Notebook: sequence changes to a nanobody against a bacterial cupin domain protein

The target is a cupin domain-containing protein from Bacteria, and the binder is a nanobody.

Target sequence: MDVKFFEFDKLPFEKVTDKVYRHYVWGEKIMLVYFKLEKGAIVPEHHHPNEQVTYILKGSVEVTTQGKKYVVKQGEVLILPANVPHRFEALEDCIDLDVFSPPRQDWLDGTDSYLKK
Starting binder sequence: EVQLVESGGGLVQPGGSLRLSCAASGRTFSILTMGWYRQAPGKGRELVAGIFAIGGRTGYADSVKGRFTISRDNAKNTLYLQMNSLRPEDTAVYYCAFGLGTGSMYKEESYQYWGQGTLVTVSS

Backbone model:
């Protein structure tokens, strides 16, 4: 398997839904995602088989999961185990760096319609 | 700069076969998504087949399933399309396309680099 090299910050954004944009790369076991969330952006409650690390680089998001709310701010990390339902709401304009393991196959197959509104 | 060059197009009788190749040249780059598109005269461009560089998962248009096979040679950085049991409706200009990341293989927006195209004519 060859080493992969990307100019990550220069990848074009995909608009996911209103106020939610992303670009990403993946390997065999890991996907790295750059989310741009405008204030008030909502990622509706969903779950997936991938473990998710959410690392907030700028701003803050409210994550609702397992009956609790977490306000995740710049410099903070939330780890969501596989299949745990979660909802995100951007409290301000945010940059959210997510890591998934394994990569989000639903995104790669184009079957992630639950995010499109 | 990356350039994609298709080859292997030509004239073939119905029921025949062709093998298209796509070679990439230029700066070193990582490609995560590769695909073949085609455009018949007066029609929009459509996906024929796609393949991911990681894991090798493939996808095909319904109209070509069972007849066409997409593949790649990682060592030569070359994309192939084996086209069997060709039909007159397969007549089109075929384009290879490479995506840097982000997006489904089924979306044209996932691809940033495109070849010039190679003509396939299937004529009885």
């Amino acid at each position: 398997m060859d080493v992969k090299f990307f100019e990550f910050d220069k990848l074009p954004f995909e608009k996911v839904t209103d106020k939610v944009y992303r670009h990403y790369v993946w390997g065999e076991k890991i996907m790295l995602v750059y989310f741009k969330l405008e204030k008030g952006a909502i990622v509706p409650e969903h779950h997936h088989p991938n473990e998710q690390v959410t690392y907030i680089l700028k701003g803050s998001v409210e994550v609702t999961t397992q009956g609790k709310k977490y306000v995740v701010k710049q410099g903070e990390v939330l780890i969501l185990p596989a299949n745990v339902p979660h909802r995100f709401e951007a409290l301000e304009d945010c940059i959210d760096l997510d890591v998934f393991s394994p990569p989000r196959q639903d995104w790669l197959d184009g079957t992630d319609s639950y995010l499109k509104k | 700069e990356v350039q994609l060059v298709e080859s292997g197009g030509g004239l073939v009788q119905p029921g025949g076969s062709l093998r298209l190749s796509c070679a990439a040249s230029g700066r070193t780059f990582s490609i995560l998504t590769m695909g073949w598109y085609r455009q018949a005269p007066g029609k929009g461009r459509e996906l024929v087949a796609g393949i991911f560089a990681i894991g090798g998962r493939t996808g095909y248009a319904d109209s070509v399933k069972g007849r066409f096979t997409i593949s790649r040679d990682n060592a030569k950085n070359t994309l192939y399309l084996q086209m069997n049991s060709l039909r007159p409706e397969d007549t089109a200009v075929y384009y290879c396309a490479f995506g840097l990341g982000t997006g489904s293989m089924y979306k044209e927006e996932s691809y940033q680099y495109w070849g010039q195209g190679t003509l396939v004519t299937v004529s009885s």

All structures, contacts and outcomes here are computed, not measured: the effect of each change was inferred from how a structure prediction model scored the interface. Residues are numbered sequentially along each chain.

Trial 1 changed three nearby positions in the binder's CDR3 loop: T102P/S104G/M105F. Predicted affinity decreased sharply, and the starting design remained the best design so far. Thr102 had packed against the target's Glu14, His23 and Tyr24 and hydrogen-bonded to the backbone of Tyr24 through both its side chain and its own backbone. The model could not place the variant reliably, so its contacts are unknown. Proline lacks threonine's hydroxyl, which may have contributed, but the three changes were not separated.

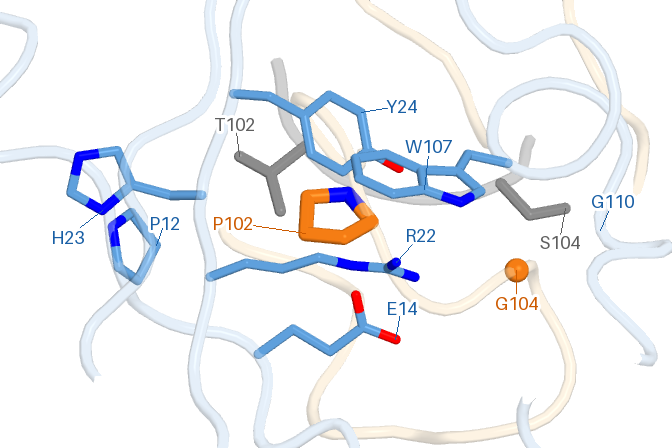
Close-up of T102P and S104G with the target's Pro12, Glu14, Arg22, His23, Tyr24, Trp107 and Gly110; the old side chains are gray, the new ones orange and the target's residues blue. Dashes in these pictures mark polar contacts in a single prediction; the text counts only contacts that most of the models share.

Trial 2 returned to the starting design with I31S/I54M/S104E, one change in each CDR. The combination is predicted to be strongly deleterious, and the best design so far did not change. Ile54, in CDR2, had covered the target's Trp26, Gly27 and Glu28, while Ile31 had no lasting contact and Ser104 only grazed the target near Asp109. No trustworthy placement came back for the variant. One possible reason is that Glu104 brought a negative charge close to Asp109.

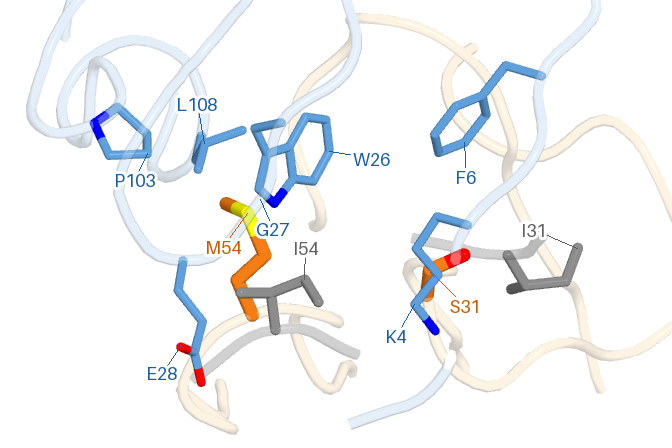
Close-up of I54M and I31S, with the variant laid onto the earlier design's pose, beside the target's Lys4, Phe6, Trp26, Gly27, Glu28, Pro103 and Leu108.

Trial 3 made two changes in CDR2, I54P/R57Q. Predicted binding was improved, and this variant became the best design so far. Pro54 kept the contacts of Ile54 with the target's Trp26, Gly27 and Glu28. At position 57, arginine's salt bridge with Asp109 gave way to glutamine's hydrogen bonds with Gln105 and Asp109. Glutamine is polar but uncharged, so a full charge here is probably not essential.

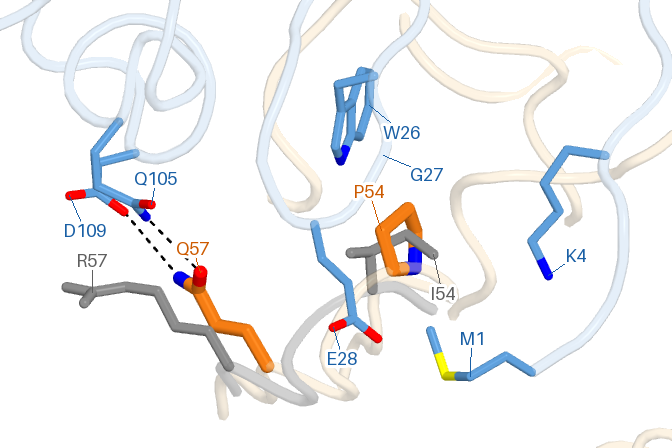
Close-up of I54P and R57Q with the target's Met1, Lys4, Trp26, Gly27, Glu28, Gln105 and Asp109.

Trial 4 shortened two CDR2 side chains, F52V/P54G. The variant is expected to be a weaker binder, so the design from trial 3 was kept. Phe52 had packed on the target's Trp26 and Leu108; Val52 only brushed Trp26. Gly54 lost Trp26 and kept slight contact with Gly27 and Glu28. Less buried nonpolar surface is a likely reason, and new backbone hydrogen bonds from the binder's Ala53 and Met105 did not make up for it.

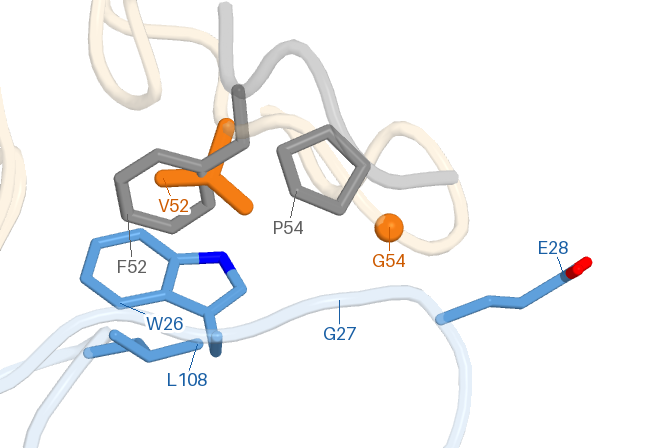
Close-up of P54G and F52V with the target's Trp26, Gly27, Glu28 and Leu108.

Trial 5 moved to CDR1 with F29V/S30I. It was strongly disfavored by the calculation, and the best design so far stood. Phe29 had packed on the target's Phe5 and Glu7. Ser30 had touched Lys4 and Phe6 and hydrogen-bonded to the backbone of Phe5. The variant had no dependable pose. Isoleucine cannot form a side-chain hydrogen bond as serine does, which may have mattered, but the effects of the two changes cannot be told apart.

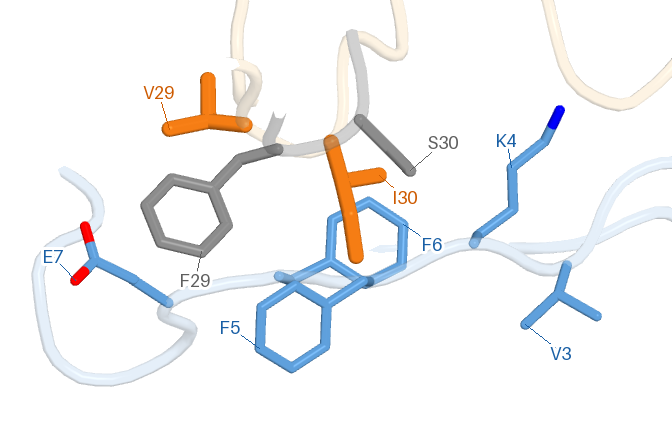
Close-up of S30I and F29V, with the variant laid onto the earlier design's pose, beside the target's Val3, Lys4, Phe5, Phe6 and Glu7.

Trial 6 revisited two CDR2 positions with F52Y/P54V. Predicted affinity increased, and the variant became the best design so far. Tyr52 kept the packing of Phe52 on the target's Trp26 and Leu108 and added a side-chain hydrogen bond to the backbone of Leu108. Val54 held Trp26, Gly27 and Glu28 and also reached Lys4. The likely benefit is an aromatic ring that also carries a hydroxyl, together with a compact nonpolar side chain at 54.

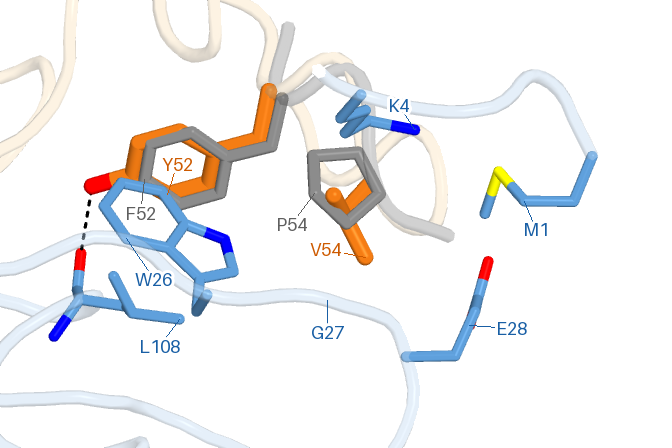
Close-up of P54V and F52Y with the target's Met1, Lys4, Trp26, Gly27, Glu28 and Leu108.

Trial 7 combined F29D in CDR1 with L100Y/S104G in CDR3. The set is predicted to be beneficial, and it was carried forward as the best design so far. Asp29 gave up the packing of Phe29 but formed a backbone-to-backbone hydrogen bond with the target's Phe5, while Ser30 lost its own bonds there. Ile31 gained a backbone hydrogen bond to Lys4. Tyr100 stayed on Leu11 and added Pro12, perhaps because its aromatic side chain is larger than leucine's. Gly104 touched the target only lightly, as Ser104 had.

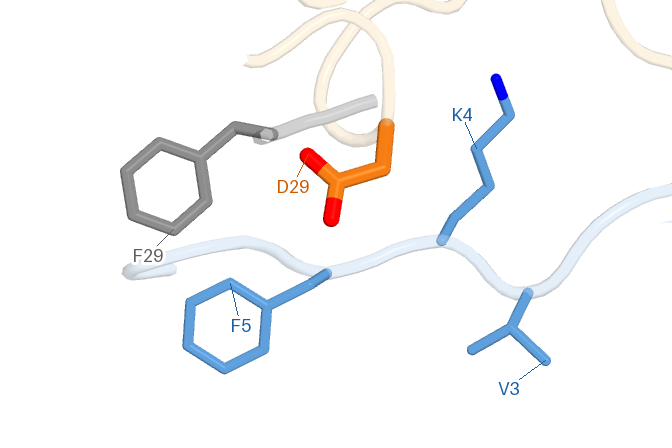
Close-up of F29D, with the old binder laid onto the new pose, beside the target's Val3, Lys4 and Phe5.

Trial 8 tested V54I/Y100I/T102V, one change in CDR2 and two in CDR3. Predicted binding was greatly reduced, and the design from trial 7 stayed in place. Ile54 lost the target's Met1 and Trp26, and Ile100 lost Pro12. Val102 gave up His23 and Tyr24 for Pro12. Valine has no hydroxyl to replace threonine's side-chain hydrogen bond to the backbone of Tyr24, a plausible part of the loss. The binder's Gly103 also lost its backbone bond to Tyr24.

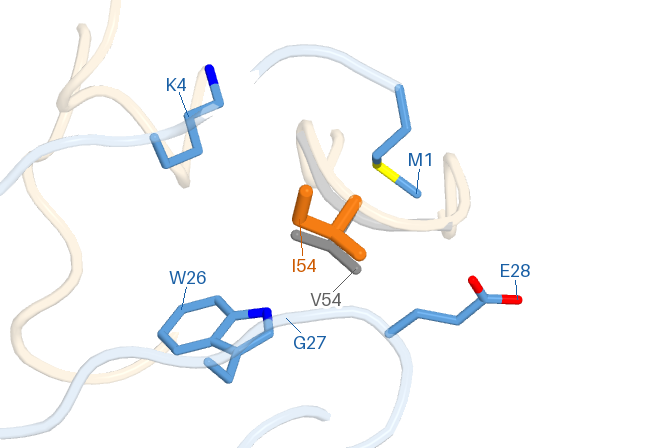
Close-up of V54I with the target's Met1, Lys4, Trp26, Gly27 and Glu28.

Trial 9 placed one change in each CDR: T33F/V54I/G101W. The variant is expected to be a much weaker binder, and the best design so far was unchanged. Thr33 and Gly101 had made only light contact with the target, Thr33 at Trp26 and Gly101 at Tyr24 and Trp26. The model gave no reliable placement for the variant. Two large aromatic side chains may have been too bulky for these close positions, though V54I was present as well.

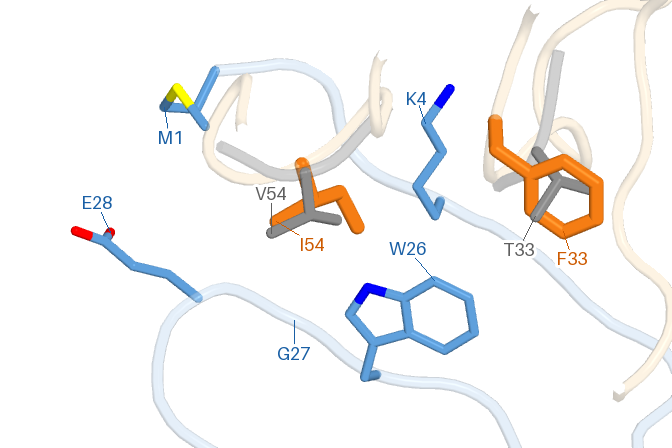
Close-up of V54I and T33F with the target's Met1, Lys4, Trp26, Gly27 and Glu28.

Trial 10 stayed within CDR2 with Y52F/V54I/Q57R. It was disfavored by the calculation, and nothing was carried forward. Phe52 still packed on the target's Trp26 and Leu108 but lacked the hydroxyl that had bonded to the backbone of Leu108, a probable cost. Ile54 lost Met1 and Trp26 while touching Lys4. Arg57 regained the salt bridge with Asp109 and kept a hydrogen bond to Gln105, yet this did not rescue the set.

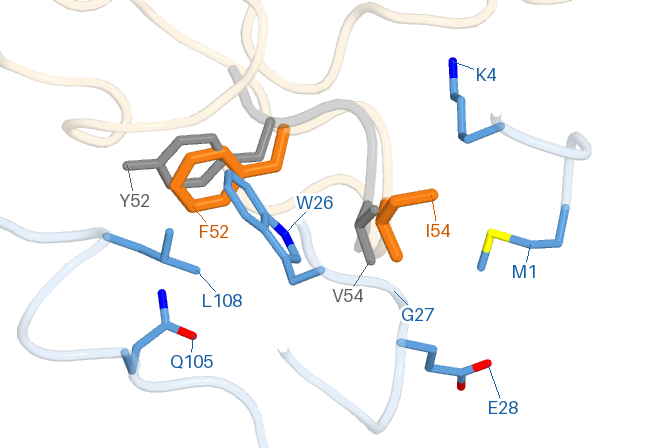
Close-up of V54I and Y52F with the target's Met1, Lys4, Trp26, Gly27, Glu28, Gln105 and Leu108.

Trial 11 tried L32E/Y52K/G103M, again one change per CDR. Predicted affinity fell heavily, leaving the best design so far as it was. Leu32 had packed on the target's Lys4, Phe6, Val25 and Trp26, Tyr52 on Trp26 and Leu108, and Gly103 had bonded to Tyr24 through its backbone. The variant could not be positioned with confidence. Charged side chains in place of Leu32 and Tyr52 suit such largely nonpolar surroundings poorly, which may explain some of the drop.

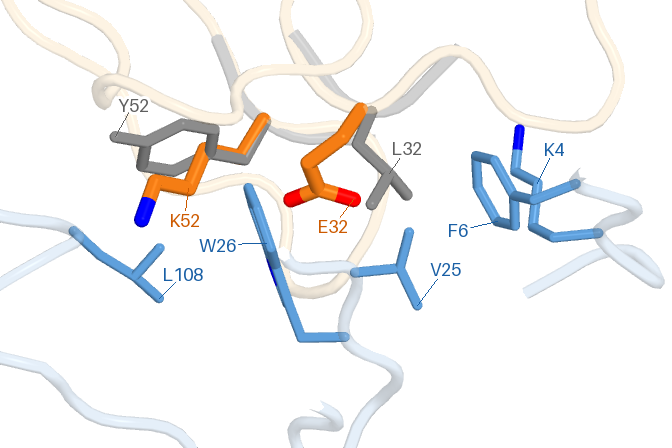
Close-up of L32E and Y52K, with the variant laid onto the earlier design's pose, beside the target's Lys4, Phe6, Val25, Trp26 and Leu108.

Trial 12 combined S30Y/T33I in CDR1 with G104D in CDR3. The combination is predicted to be strongly deleterious, and the best design so far held. Ser30 had packed on the target's Phe6, while Thr33 and Gly104 had touched Trp26 and Tyr24 only lightly. With no trustworthy pose, the contacts do not show which change did the harm. Asp104 could have placed negative charge near the target's Asp109.

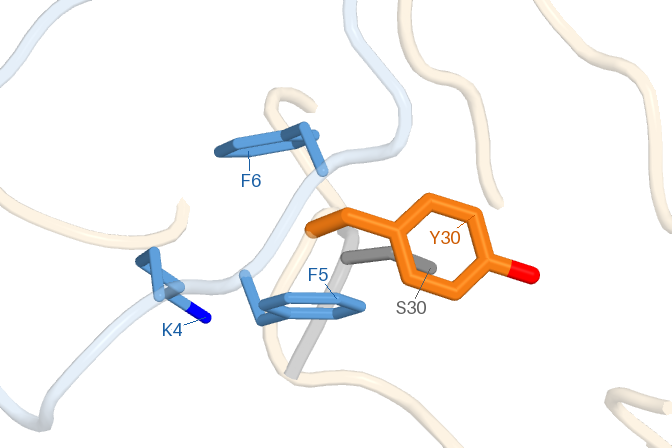
Close-up of S30Y, with the variant laid onto the earlier design's pose, beside the target's Lys4, Phe5 and Phe6.

Trial 13 tested S30L in CDR1 with T102N/G104Y in CDR3. Predicted binding was much reduced, and the earlier design was retained. Leu30 still packed on the target's Phe6. Asn102 shifted its side-chain hydrogen bond from the backbone of Tyr24 to that of Pro12, and Tyr104 gained Leu108, Asp109 and Gly110. Elsewhere, Leu32 lost Lys4 and Tyr106 lost Asp109. The larger side chain at 104 may have disturbed the loop, but the contacts alone do not settle it.

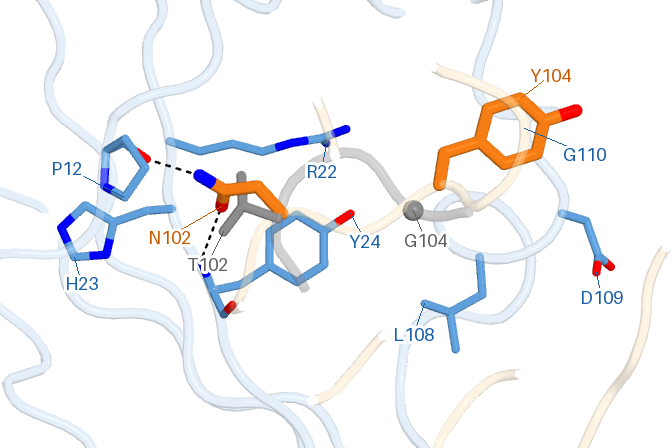
Close-up of T102N and G104Y with the target's Pro12, Arg22, His23, Tyr24, Leu108, Asp109 and Gly110.

Trial 14 paired L32Y in CDR1 with G103R in CDR3. The pair was strongly disfavored by the calculation, so the best design so far remained. Leu32 had packed on the target's Lys4, Phe6, Val25 and Trp26, and Gly103 had held the backbone of Tyr24. The variant's placement was unreliable. Both new side chains are larger, so crowding is a reasonable guess.

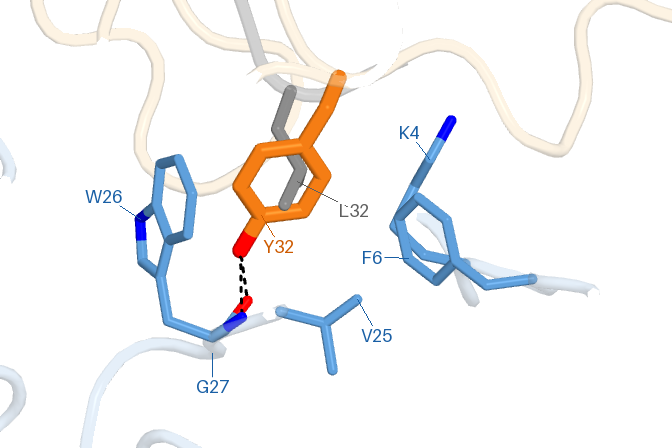
Close-up of L32Y with the target's Lys4, Phe6, Val25, Trp26 and Gly27.

Trial 15 tested S30N/Y52K, in CDR1 and CDR2. The variant is expected to be a weaker binder and was not carried forward. Asn30 kept to the target's Phe6. Lys52 hydrogen-bonded to Gln105 and packed on Leu108, but it lost Trp26 and the bond to the backbone of Leu108. Replacing an aromatic ring with a charged, flexible chain probably hurt here. Val54 also lost Trp26, and Gln57 its bond to Asp109.

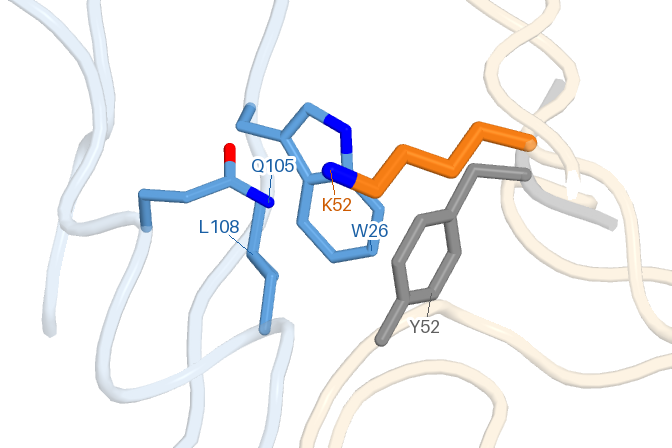
Close-up of Y52K with the target's Trp26, Gln105 and Leu108.

Trial 16 joined S30T/I31N in CDR1 to Y100F in CDR3. Predicted affinity decreased, and the best design so far was kept. Thr30 only skimmed the target's Phe5 and Phe6. Asn31 preserved the backbone hydrogen bond to Lys4, and Phe100 preserved the packing on Leu11 and Pro12. Leu32 lost Lys4. With most contacts intact, the modelled interface does not clearly explain the decline.

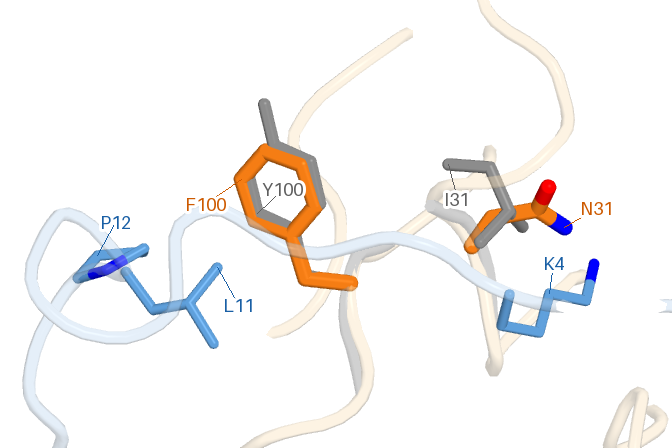
Close-up of Y100F and I31N with the target's Lys4, Leu11 and Pro12.

Trial 17 swapped nonpolar residues in CDR1, I31L/L32V. The pair is predicted to be highly deleterious, and the design from trial 7 stayed the best. Leu31 lost the backbone hydrogen bond to the target's Lys4, and the shorter Val32 kept Phe6 and Trp26 but lost Lys4 and Val25. Arg27 and Asp29 also let go of Phe5. Reduced nonpolar coverage by Val32 is one likely factor.

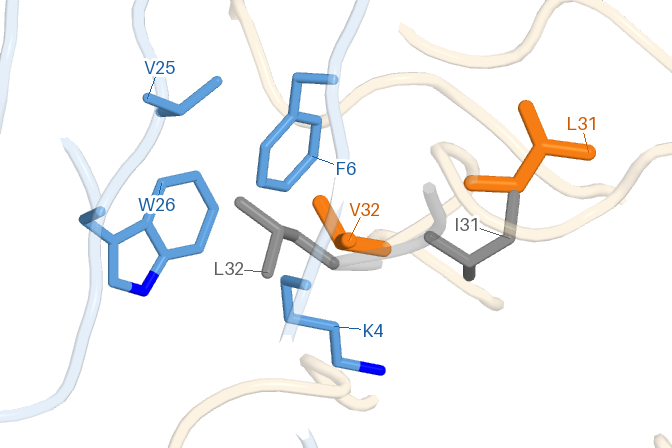
Close-up of L32V and I31L with the target's Lys4, Phe6, Val25 and Trp26.

The overall best is therefore the design from trial 7, which carries F29D/F52Y/I54V/R57Q/L100Y/S104G relative to the start. Its predicted binding is far better than that of the starting design, and its modelled pose is confident.

Final binder sequence: EVQLVESGGGLVQPGGSLRLSCAASGRTDSILTMGWYRQAPGKGRELVAGIYAVGGQTGYADSVKGRFTISRDNAKNTLYLQMNSLRPEDTAVYYCAFGYGTGGMYKEESYQYWGQGTLVTVSS

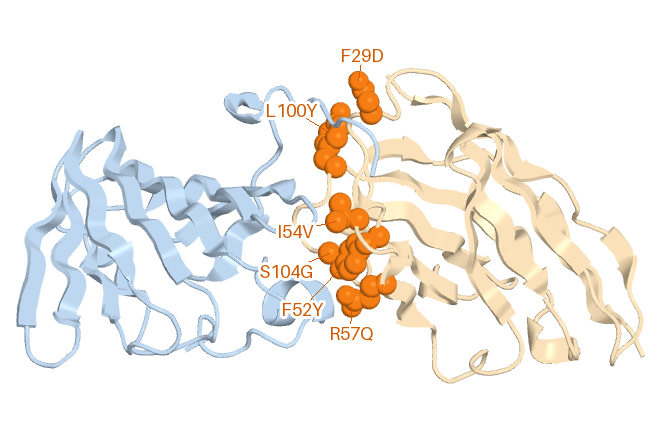
The whole final complex, with the target pale blue, the binder pale orange and the side chains that differ from the start shown as orange spheres.

For this target, the predictions favor a nonpolar core flanked by polar contacts. Leucine at binder position 32 suits the target's Lys4, Phe6, Val25 and Trp26; glutamate, tyrosine and valine there all appeared in losing sets. Position 52 favors tyrosine, which covers Trp26 and Leu108 and bonds to the latter's backbone, over lysine, valine or phenylalanine. Position 54 favors a compact nonpolar residue such as valine; isoleucine in its place came only with other changes, so its own effect is uncertain.

At the edges, glutamine at 57 reaches Gln105 and Asp109 without needing a charge, and tyrosine at 100 covers Leu11 and Pro12. Threonine at 102 and glycine at 103 hold Tyr24, and every set that replaced either was predicted to be far worse. Asp29 and Ile31 make backbone bonds to Phe5 and Lys4, while Lys107, never varied, pairs its charge with Glu14. The predictions advise against acidic or bulky residues at 104, large ones at 33, 101 or 103, and charge at 32 or 52. Most of these warnings come from combined changes, so they are best read as leanings to test one at a time.